Side-chain swaps in a minibinder against a bacterial flavodoxin-like protein

The target was a bacterial flavodoxin-like domain-containing protein. Its site consisted of several loops and the adjoining helix and strand residues, where aromatic side chains lay among small polar groups.

Target sequence: MKILVVYYSYSGITRRLAEDIALITGGDLREIKPQKPYSFSYNTAVKEAREEIERGYCPPLIQGTESVEDADIIFIGSPNWLKTFAPPVLSFLKAVDLDGKTIIPFCTHGGGGFGRMIEDYKNECKNSIIKEGIALKGDYSFDELKNRLNSNM

Starting sequence of the 68-residue helical minibinder: DEDEEELTKVVMQLMELMIGSAYDPELQAKYAKKLIKAIEKYAKNKKLSKELKDLYKEIKEHLKELEQ

A model of the two together, with the target as the first chain:
């Protein structure tokens, strides 16, 4: 069984969760990197994120779209942005063949959990098995993470 | 410098938490206050870059709007 842990991270919060998942599961890490990083300005970053999410924009990626053929289970991580996954994750979903794969979503959030993220994964990945997933705040404990992993695996 | 890099990481994390709390003004205000405090602590002993000065002004204005 081969496990892949794919993630997008803006501030590093999601990266840390991805690293912990990879440590516990033995999965391979893969970072999704957009060609253009989001703004350091709060007002600009919110505006960029909202507009891209609303129109279904797929920002170009410089990293992360390698074949997933060899993976059986794919963890896909994103911060919760405006109730869903960040746009670079959509770019990844459209760039790889996820048919027949088991997808375990994970996210970091400020208080909103997954929002509509699971529904959005199901809409984008109709021929994949979408598990319950793992939604955690950035101050999660290692034991909390282990319990959530057991529920999904 | 390492101190500014550390501040930038903390600031980006708090800003992302604000973005993720867009529907909850109390949580946004909580994270905005932490972001402001982190910048002010650094600024007691060091000059802020233009980027950090601009962000500080943005977050203070946003907090005023949240607390009305």
């Amino acid at each position: 069984m081969k496990i892949l842990v794919v993630y997008y991270s803006y501030s590093g919060i999601t990266r840390r969760l991805a690293e912990d998942i990879a440590l516990i599961t033995g999965g391979d890490l893969r970072e999704i990197k957009p060609q253009k990083p989001y703004s350091f300005s709060y007002n600009t970053a919110v505006k960029e994120a909202r507009e891209e999410i609303e129109r279904g924009y797929c920002p170009p990626l410089i990293q992360g779209t390698e074949s997933v053929e060899d993976a059986d289970i794919i963890f896909i991580g994103s911060p919760n942005w405006l109730k869903t996954f960040a746009p670079p994750v959509l770019s990844f979903l459209k760039a790889v063949d996820l048919d027949g794969k088991t997808i375990i979503p994970f996210c970091t959030h400020g208080g909103g959990g997954f929002g509509r993220m699971i529904e959005d994964y199901k809409n984008e990945c109709k021929n994949s098995i979408i598990k319950e997933g793992i939604a955690l705040k950035g101050d999660y404990s290692f034991d909390e993470l282990k319990n959530r992993l057991n529920s999904n695996m | 410098d390492e101190d500014e890099e550390e501040l930038t990481k903390v600031v980006m994390q708090l800003m992302e938490l604000m973005i993720g709390s867009a529907y909850d003004p109390e949580l946004q205000a909580k994270y905005a206050k932490k972001l402001i405090k982190a910048i002010e602590k650094y600024a007691k002993n060091k000059k802020l870059s233009k980027e950090l000065k601009d962000l500080y002004k943005e977050i203070k204005e946003h907090l005023k709007e949240l607390e009305q």

All structures and effects on binding described here were predicted by computation, and none was measured in a laboratory.

At the start, binder helix 1 ran across target Tyr10, Ser11, Ile13, Phe40, Tyr42 and Trp81. Helix 2 reached target Gly110, and helix 3 lay along target Phe40 to Asn43. Each trial made one swap in the best design so far and was compared with that design.

1. E51L, in helix 3, left predicted binding about the same. Binder Glu51 had rested against target Phe40, and leucine did likewise, while binder Leu27 gained a contact with target Gly111. A fully nonpolar side chain at this position seemed to offer no advantage, and the starting design was retained.

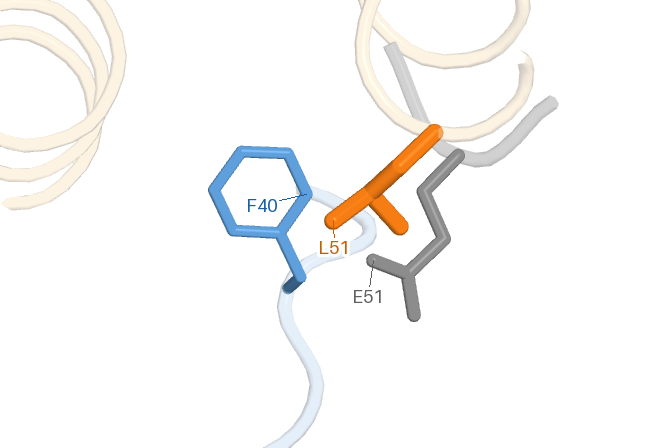
E51L beside target Phe40, with the old side chain in gray, the new one in orange and the target in blue. These views use one predicted model apiece and draw its polar contacts as dashes; a bond that most other predictions lack is treated as absent in the text.

2. E51V also made no appreciable difference to computed binding. The shorter, branched valine still touched target Phe40. Since glutamate, leucine and valine served about equally, the position appeared indifferent to charge and to modest changes of shape. Glu51 stayed.

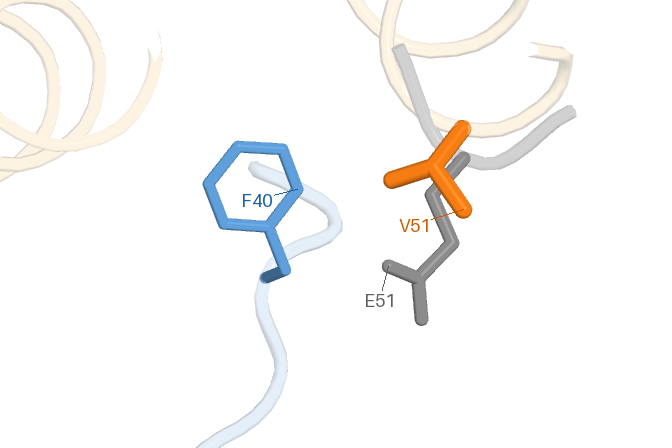
E51V beside target Phe40.

3. M18E, in helix 1, gave a far poorer predicted binder. Binder Met18 had lain against target Tyr42. Glutamate kept that contact and hydrogen-bonded to the tyrosine, as binder His62 now did, and binder Glu16 gained a bond to the backbone of target Ser11. The cost of drawing a charged group out of water and against an aromatic ring probably outweighed the added bonds. The swap was dropped.

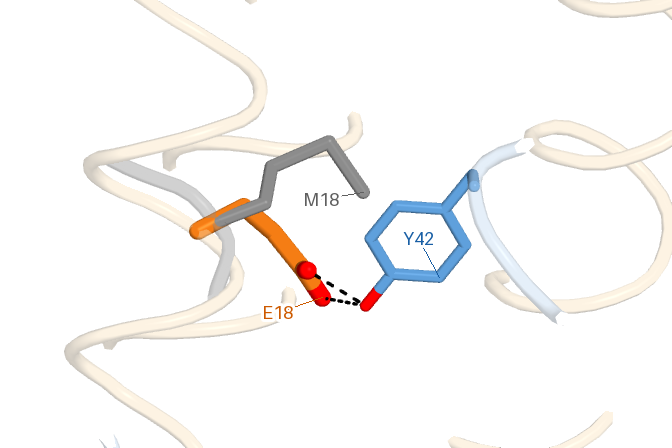
M18E next to target Tyr42.

4. E16F, in helix 1, was strongly disfavored by the calculation. Binder Glu16 had fitted against target Tyr10, Ser11 and Pro79 and hydrogen-bonded to Ser11 and Trp81. With phenylalanine the binder could not be placed reliably, so its new contacts were unknown. A bulky ring unable to replace those hydrogen bonds was presumably a poor fit, and Glu16 remained.

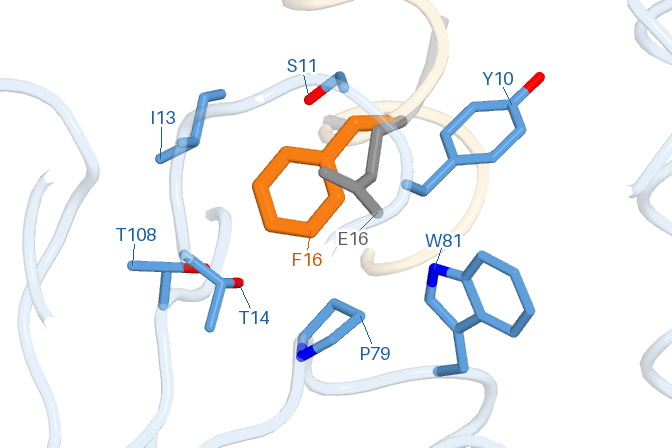
E16F among target residues including Tyr10, Ser11, Pro79 and Trp81.

5. With T8F, earlier in helix 1, computed binding was essentially unchanged. Both the threonine and the phenylalanine touched target Phe40. Aromatic rings can associate favorably, but adding one here brought no new target partner and no evident benefit. The swap was not carried forward.

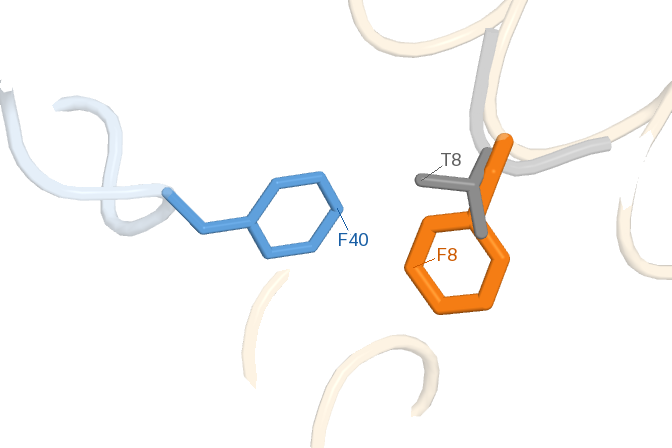
T8F beside target Phe40.

6. E16L made the design much less likely to bind, by the model. Again no dependable arrangement of the complex emerged. Leucine is smaller than phenylalanine but equally unable to reproduce the glutamate's hydrogen bonds to target Ser11 and Trp81, which suggested that lost polarity, beyond ring bulk, was the difficulty. The starting design still stood.

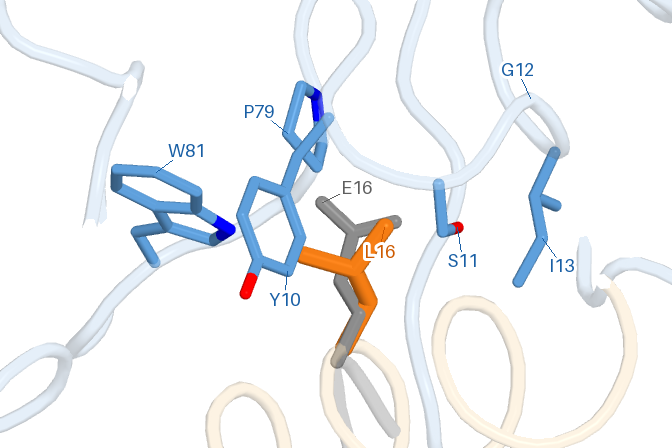
E16L laid onto the earlier design's pose, near target Tyr10, Ser11, Pro79 and Trp81.

7. E16D produced a better predicted binder. Aspartate preserved the hydrogen bonds to target Ser11 and Trp81 and the contact with Tyr10, but no longer reached Pro79. Elsewhere, binder Ala22 came against target Leu82. Aspartate carries the same carboxylate on a chain one carbon shorter, so it may have met these partners with less crowding or less loss of flexibility. This became the best design so far.

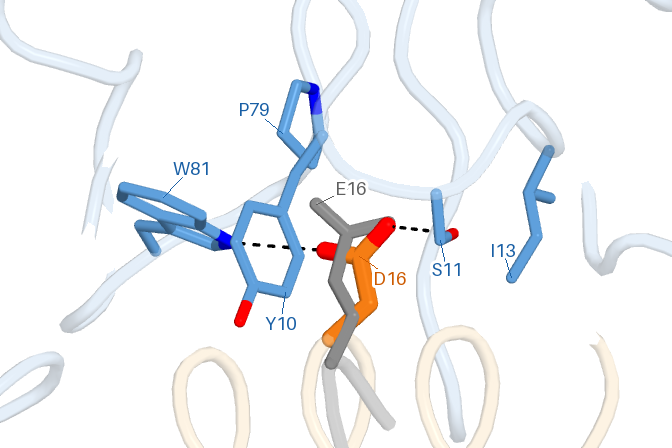
E16D with target Tyr10, Ser11, Ile13, Pro79 and Trp81.

8. Computed binding went down sharply with L17D, in helix 1. Binder Leu17 had made a nonpolar contact with target Ile13, whereas aspartate touched Gly110 instead. Binder Asp16 gained a hydrogen bond to the backbone of target Ser11, but binder Gln13 lost contact with that serine. Uncovering Ile13 and placing another negative charge beside Asp16 were both plausible costs. Leu17 was kept.

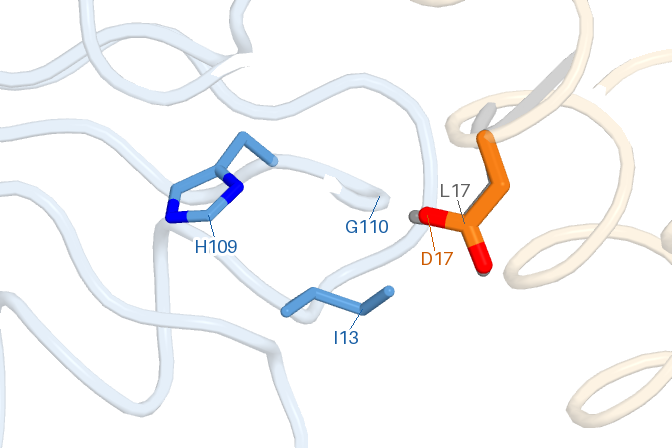
L17D near target Ile13, His109 and Gly110.

9. The calculation favored A29I, in helix 2. Neither alanine nor isoleucine made a lasting contact with the target, so the contacts did not explain the gain. The larger nonpolar side chain might have improved packing within the binder, although this was conjecture. The best design so far now carried E16D/A29I.

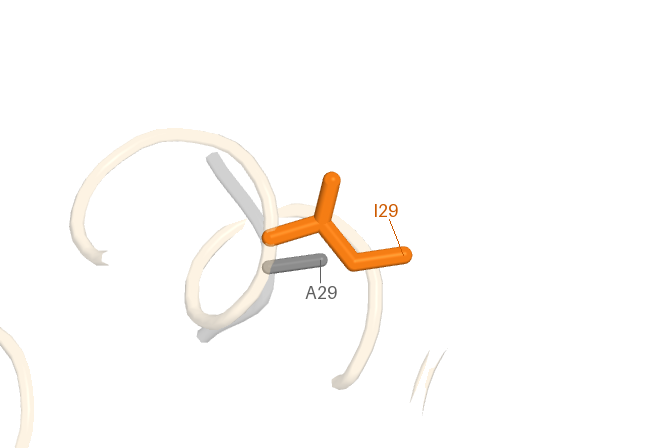
A29I, with no target residue close enough to be drawn.

10. L17D, repeated in the E16D/A29I design, gave a poorer predicted binder, though the drop was less severe than before. Position 17 again traded target Ile13 for Gly110, binder Asp16 again bonded to the backbone of target Ser11, and binder Gln13 again left that serine. In addition, binder Ile19 exchanged target Val46 for Tyr10, and binder Leu27 lost target Gly111. The repeat supported a preference for a nonpolar partner at Ile13, and the swap was discarded.

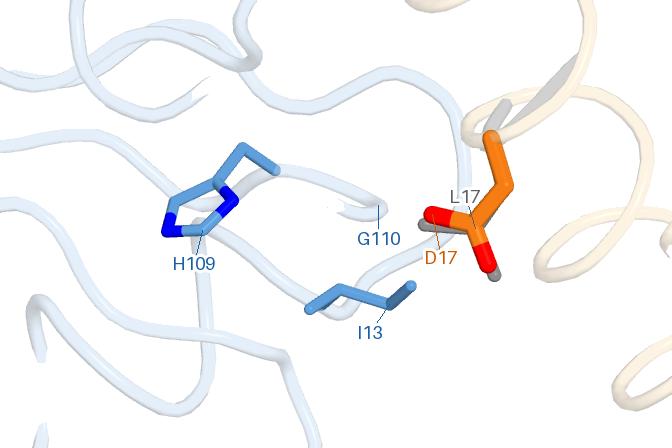
L17D with target Ile13, His109 and Gly110.

11. By the model, D16S made binding far less likely. Serine kept the contact with target Tyr10 and the hydrogen bond to Trp81, but lost the aspartate's hold on Ser11 entirely. Binder Gln13, Leu17 and Leu27 also parted from target Ser11, Ile13 and Gly111, respectively. Polarity alone was apparently insufficient: a short, neutral hydroxyl did not bridge Ser11 and Trp81 as either carboxylate had. Asp16 stayed.

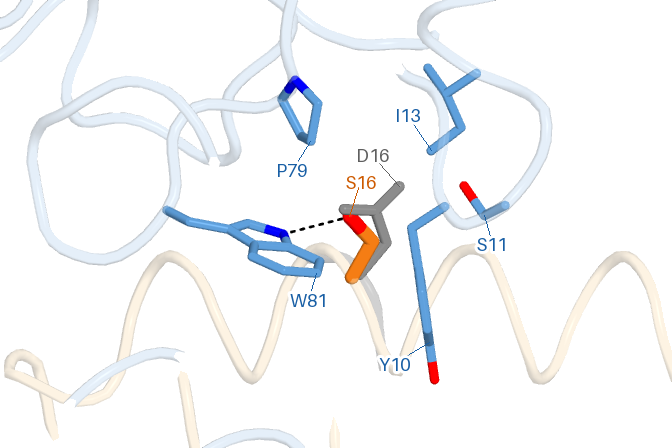
D16S among target Tyr10, Ser11, Ile13, Pro79 and Trp81.

12. M12Q, in helix 1, was neither favored nor disfavored by the calculation. Binder Met12 had touched target Tyr10 and Phe40. Glutamine left Phe40, lay against Tyr10 and Ser11, and hydrogen-bonded to the Tyr10 backbone, while binder Thr8 picked up a contact with Phe40. The polar gain may have roughly offset the nonpolar loss. Methionine was retained.

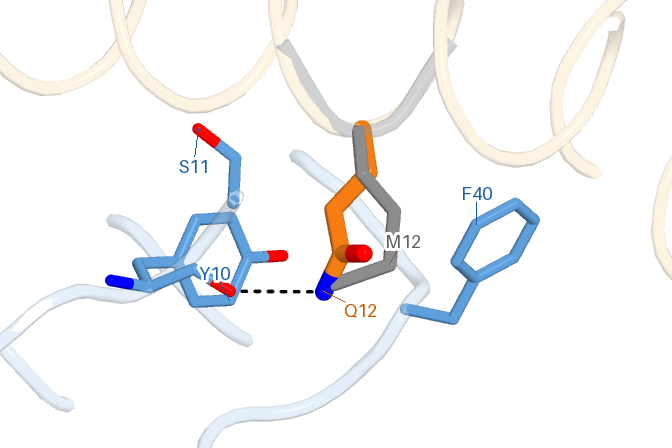
M12Q near target Tyr10, Ser11 and Phe40.

13. Predicted binding held about level with V11T, also in helix 1. Threonine resembles valine in shape and maintained its contact with target Phe40, which probably explained the tolerance. Binder Ile19 shifted from target Val46 to Tyr10, and binder Gly20 formed a main-chain hydrogen bond with target Leu82. These adjustments brought no net benefit, and Val11 remained.

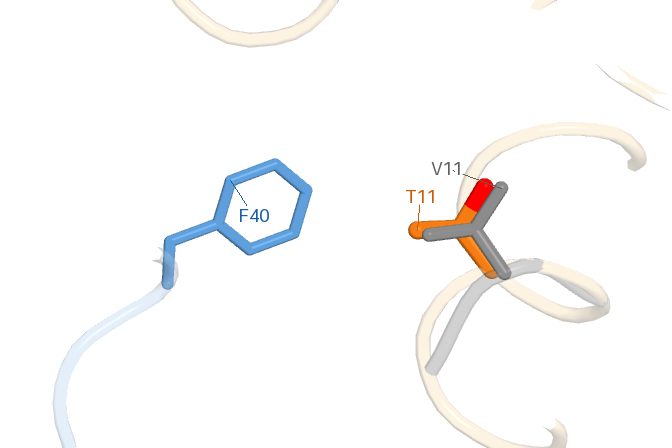
V11T beside target Phe40.

14. I19M, late in helix 1, yielded a comparable predicted binder. Binder Ile19 had nestled among target Tyr42, Val46 and Trp81, with its backbone bonded to that of Leu82. Methionine kept all of this and also reached Ala45, and binder Gly20 gained a main-chain bond with target Asn80. This largely nonpolar patch seemed to accept either hydrophobic shape without rewarding the extra reach. The swap was not adopted.

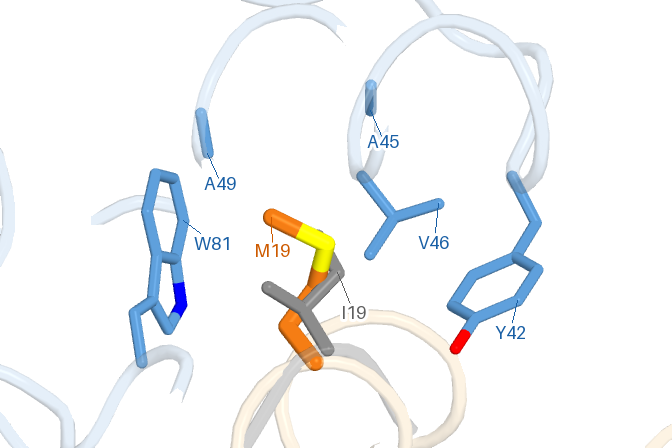
I19M among target Tyr42, Ala45, Val46, Ala49 and Trp81.

15. With E58T, in helix 3, computed binding went down. Binder Glu58 had hydrogen-bonded to target Ser41 and Asn43 and to the backbone of Tyr42 and Asn43. Threonine merely touched Asn43, and a bond from the backbone of binder Met18 to target Tyr42 also disappeared. A carboxylate suits the exposed backbone NH groups at the start of a helix, where these target residues sat, and threonine probably lacked both the reach and the charge. Glu58 was kept.

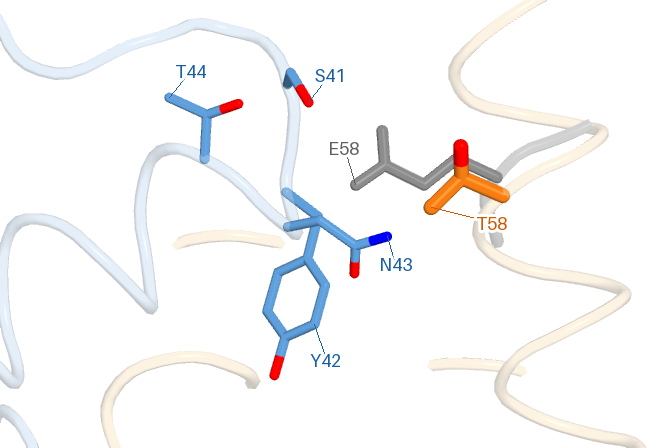
E58T alongside target Ser41, Tyr42, Asn43 and Thr44.

16. M15I, in helix 1, made the design more likely to bind, by the model. Binder Met15 had contacted target Phe40 and Tyr42, whereas isoleucine sat against Tyr10 and Tyr42. Binder Ile19 gained target Ala45, and the backbone of binder Met18 lost its bond to Tyr42. The compact, less flexible isoleucine may have fitted the tyrosines more snugly while other binder residues continued to cover Phe40. The swap was carried forward.

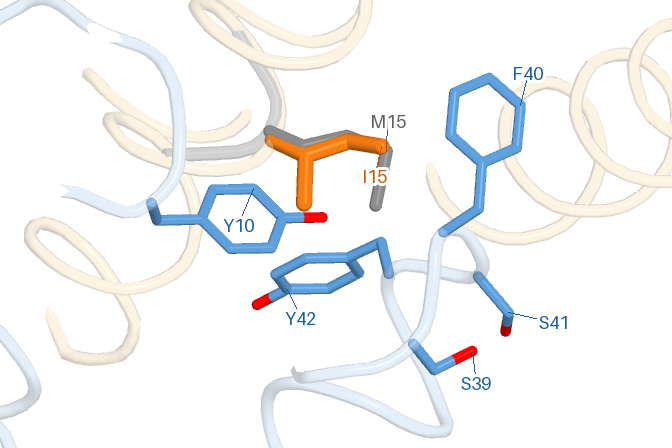
M15I with target Tyr10, Ser39, Phe40, Ser41 and Tyr42.

The best design overall carried M15I/E16D/A29I. It was a far better predicted binder than the starting design, and its interface was modelled with confidence.

Final sequence: DEDEEELTKVVMQLIDLMIGSAYDPELQIKYAKKLIKAIEKYAKNKKLSKELKDLYKEIKEHLKELEQ

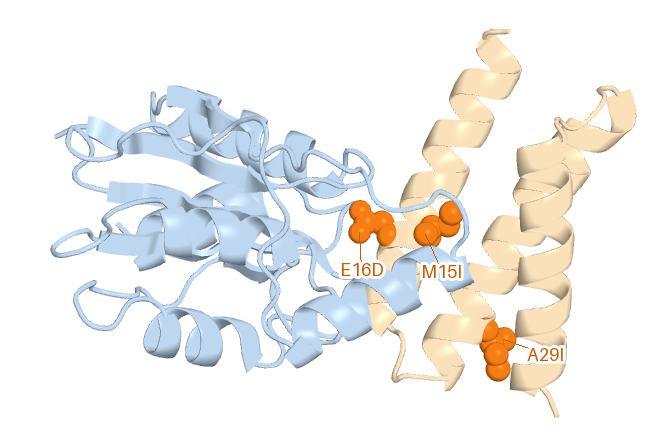
The final complex, with the target in pale blue, the binder in pale orange and the side chains of M15I/E16D/A29I as orange spheres.

Taken together, the predictions favored a binder with well-placed carboxylates and a nonpolar face on helix 1. Binder position 16 needed an acidic side chain bridging target Ser11 and Trp81, with aspartate preferred to glutamate, and serine, leucine and phenylalanine all strongly disfavored. At binder position 58, glutamate bonding along target Ser41 to Asn43 was preferred to threonine. The favored nonpolar face set binder Ile15 against target Tyr10 and Tyr42, Leu17 against target Ile13, Met18 against target Tyr42, and either isoleucine or methionine at position 19 against target Tyr42, Val46 and Trp81. Binder Ile29 helped without a steady target contact.

Binder positions 8, 11, 12 and 51, around target Phe40, tolerated the swaps tried but gained nothing from them. The changes to avoid, by these predictions, were removing the carboxylate at binder position 16 or 58 and introducing one at 17 or 18, even when doing so added hydrogen bonds.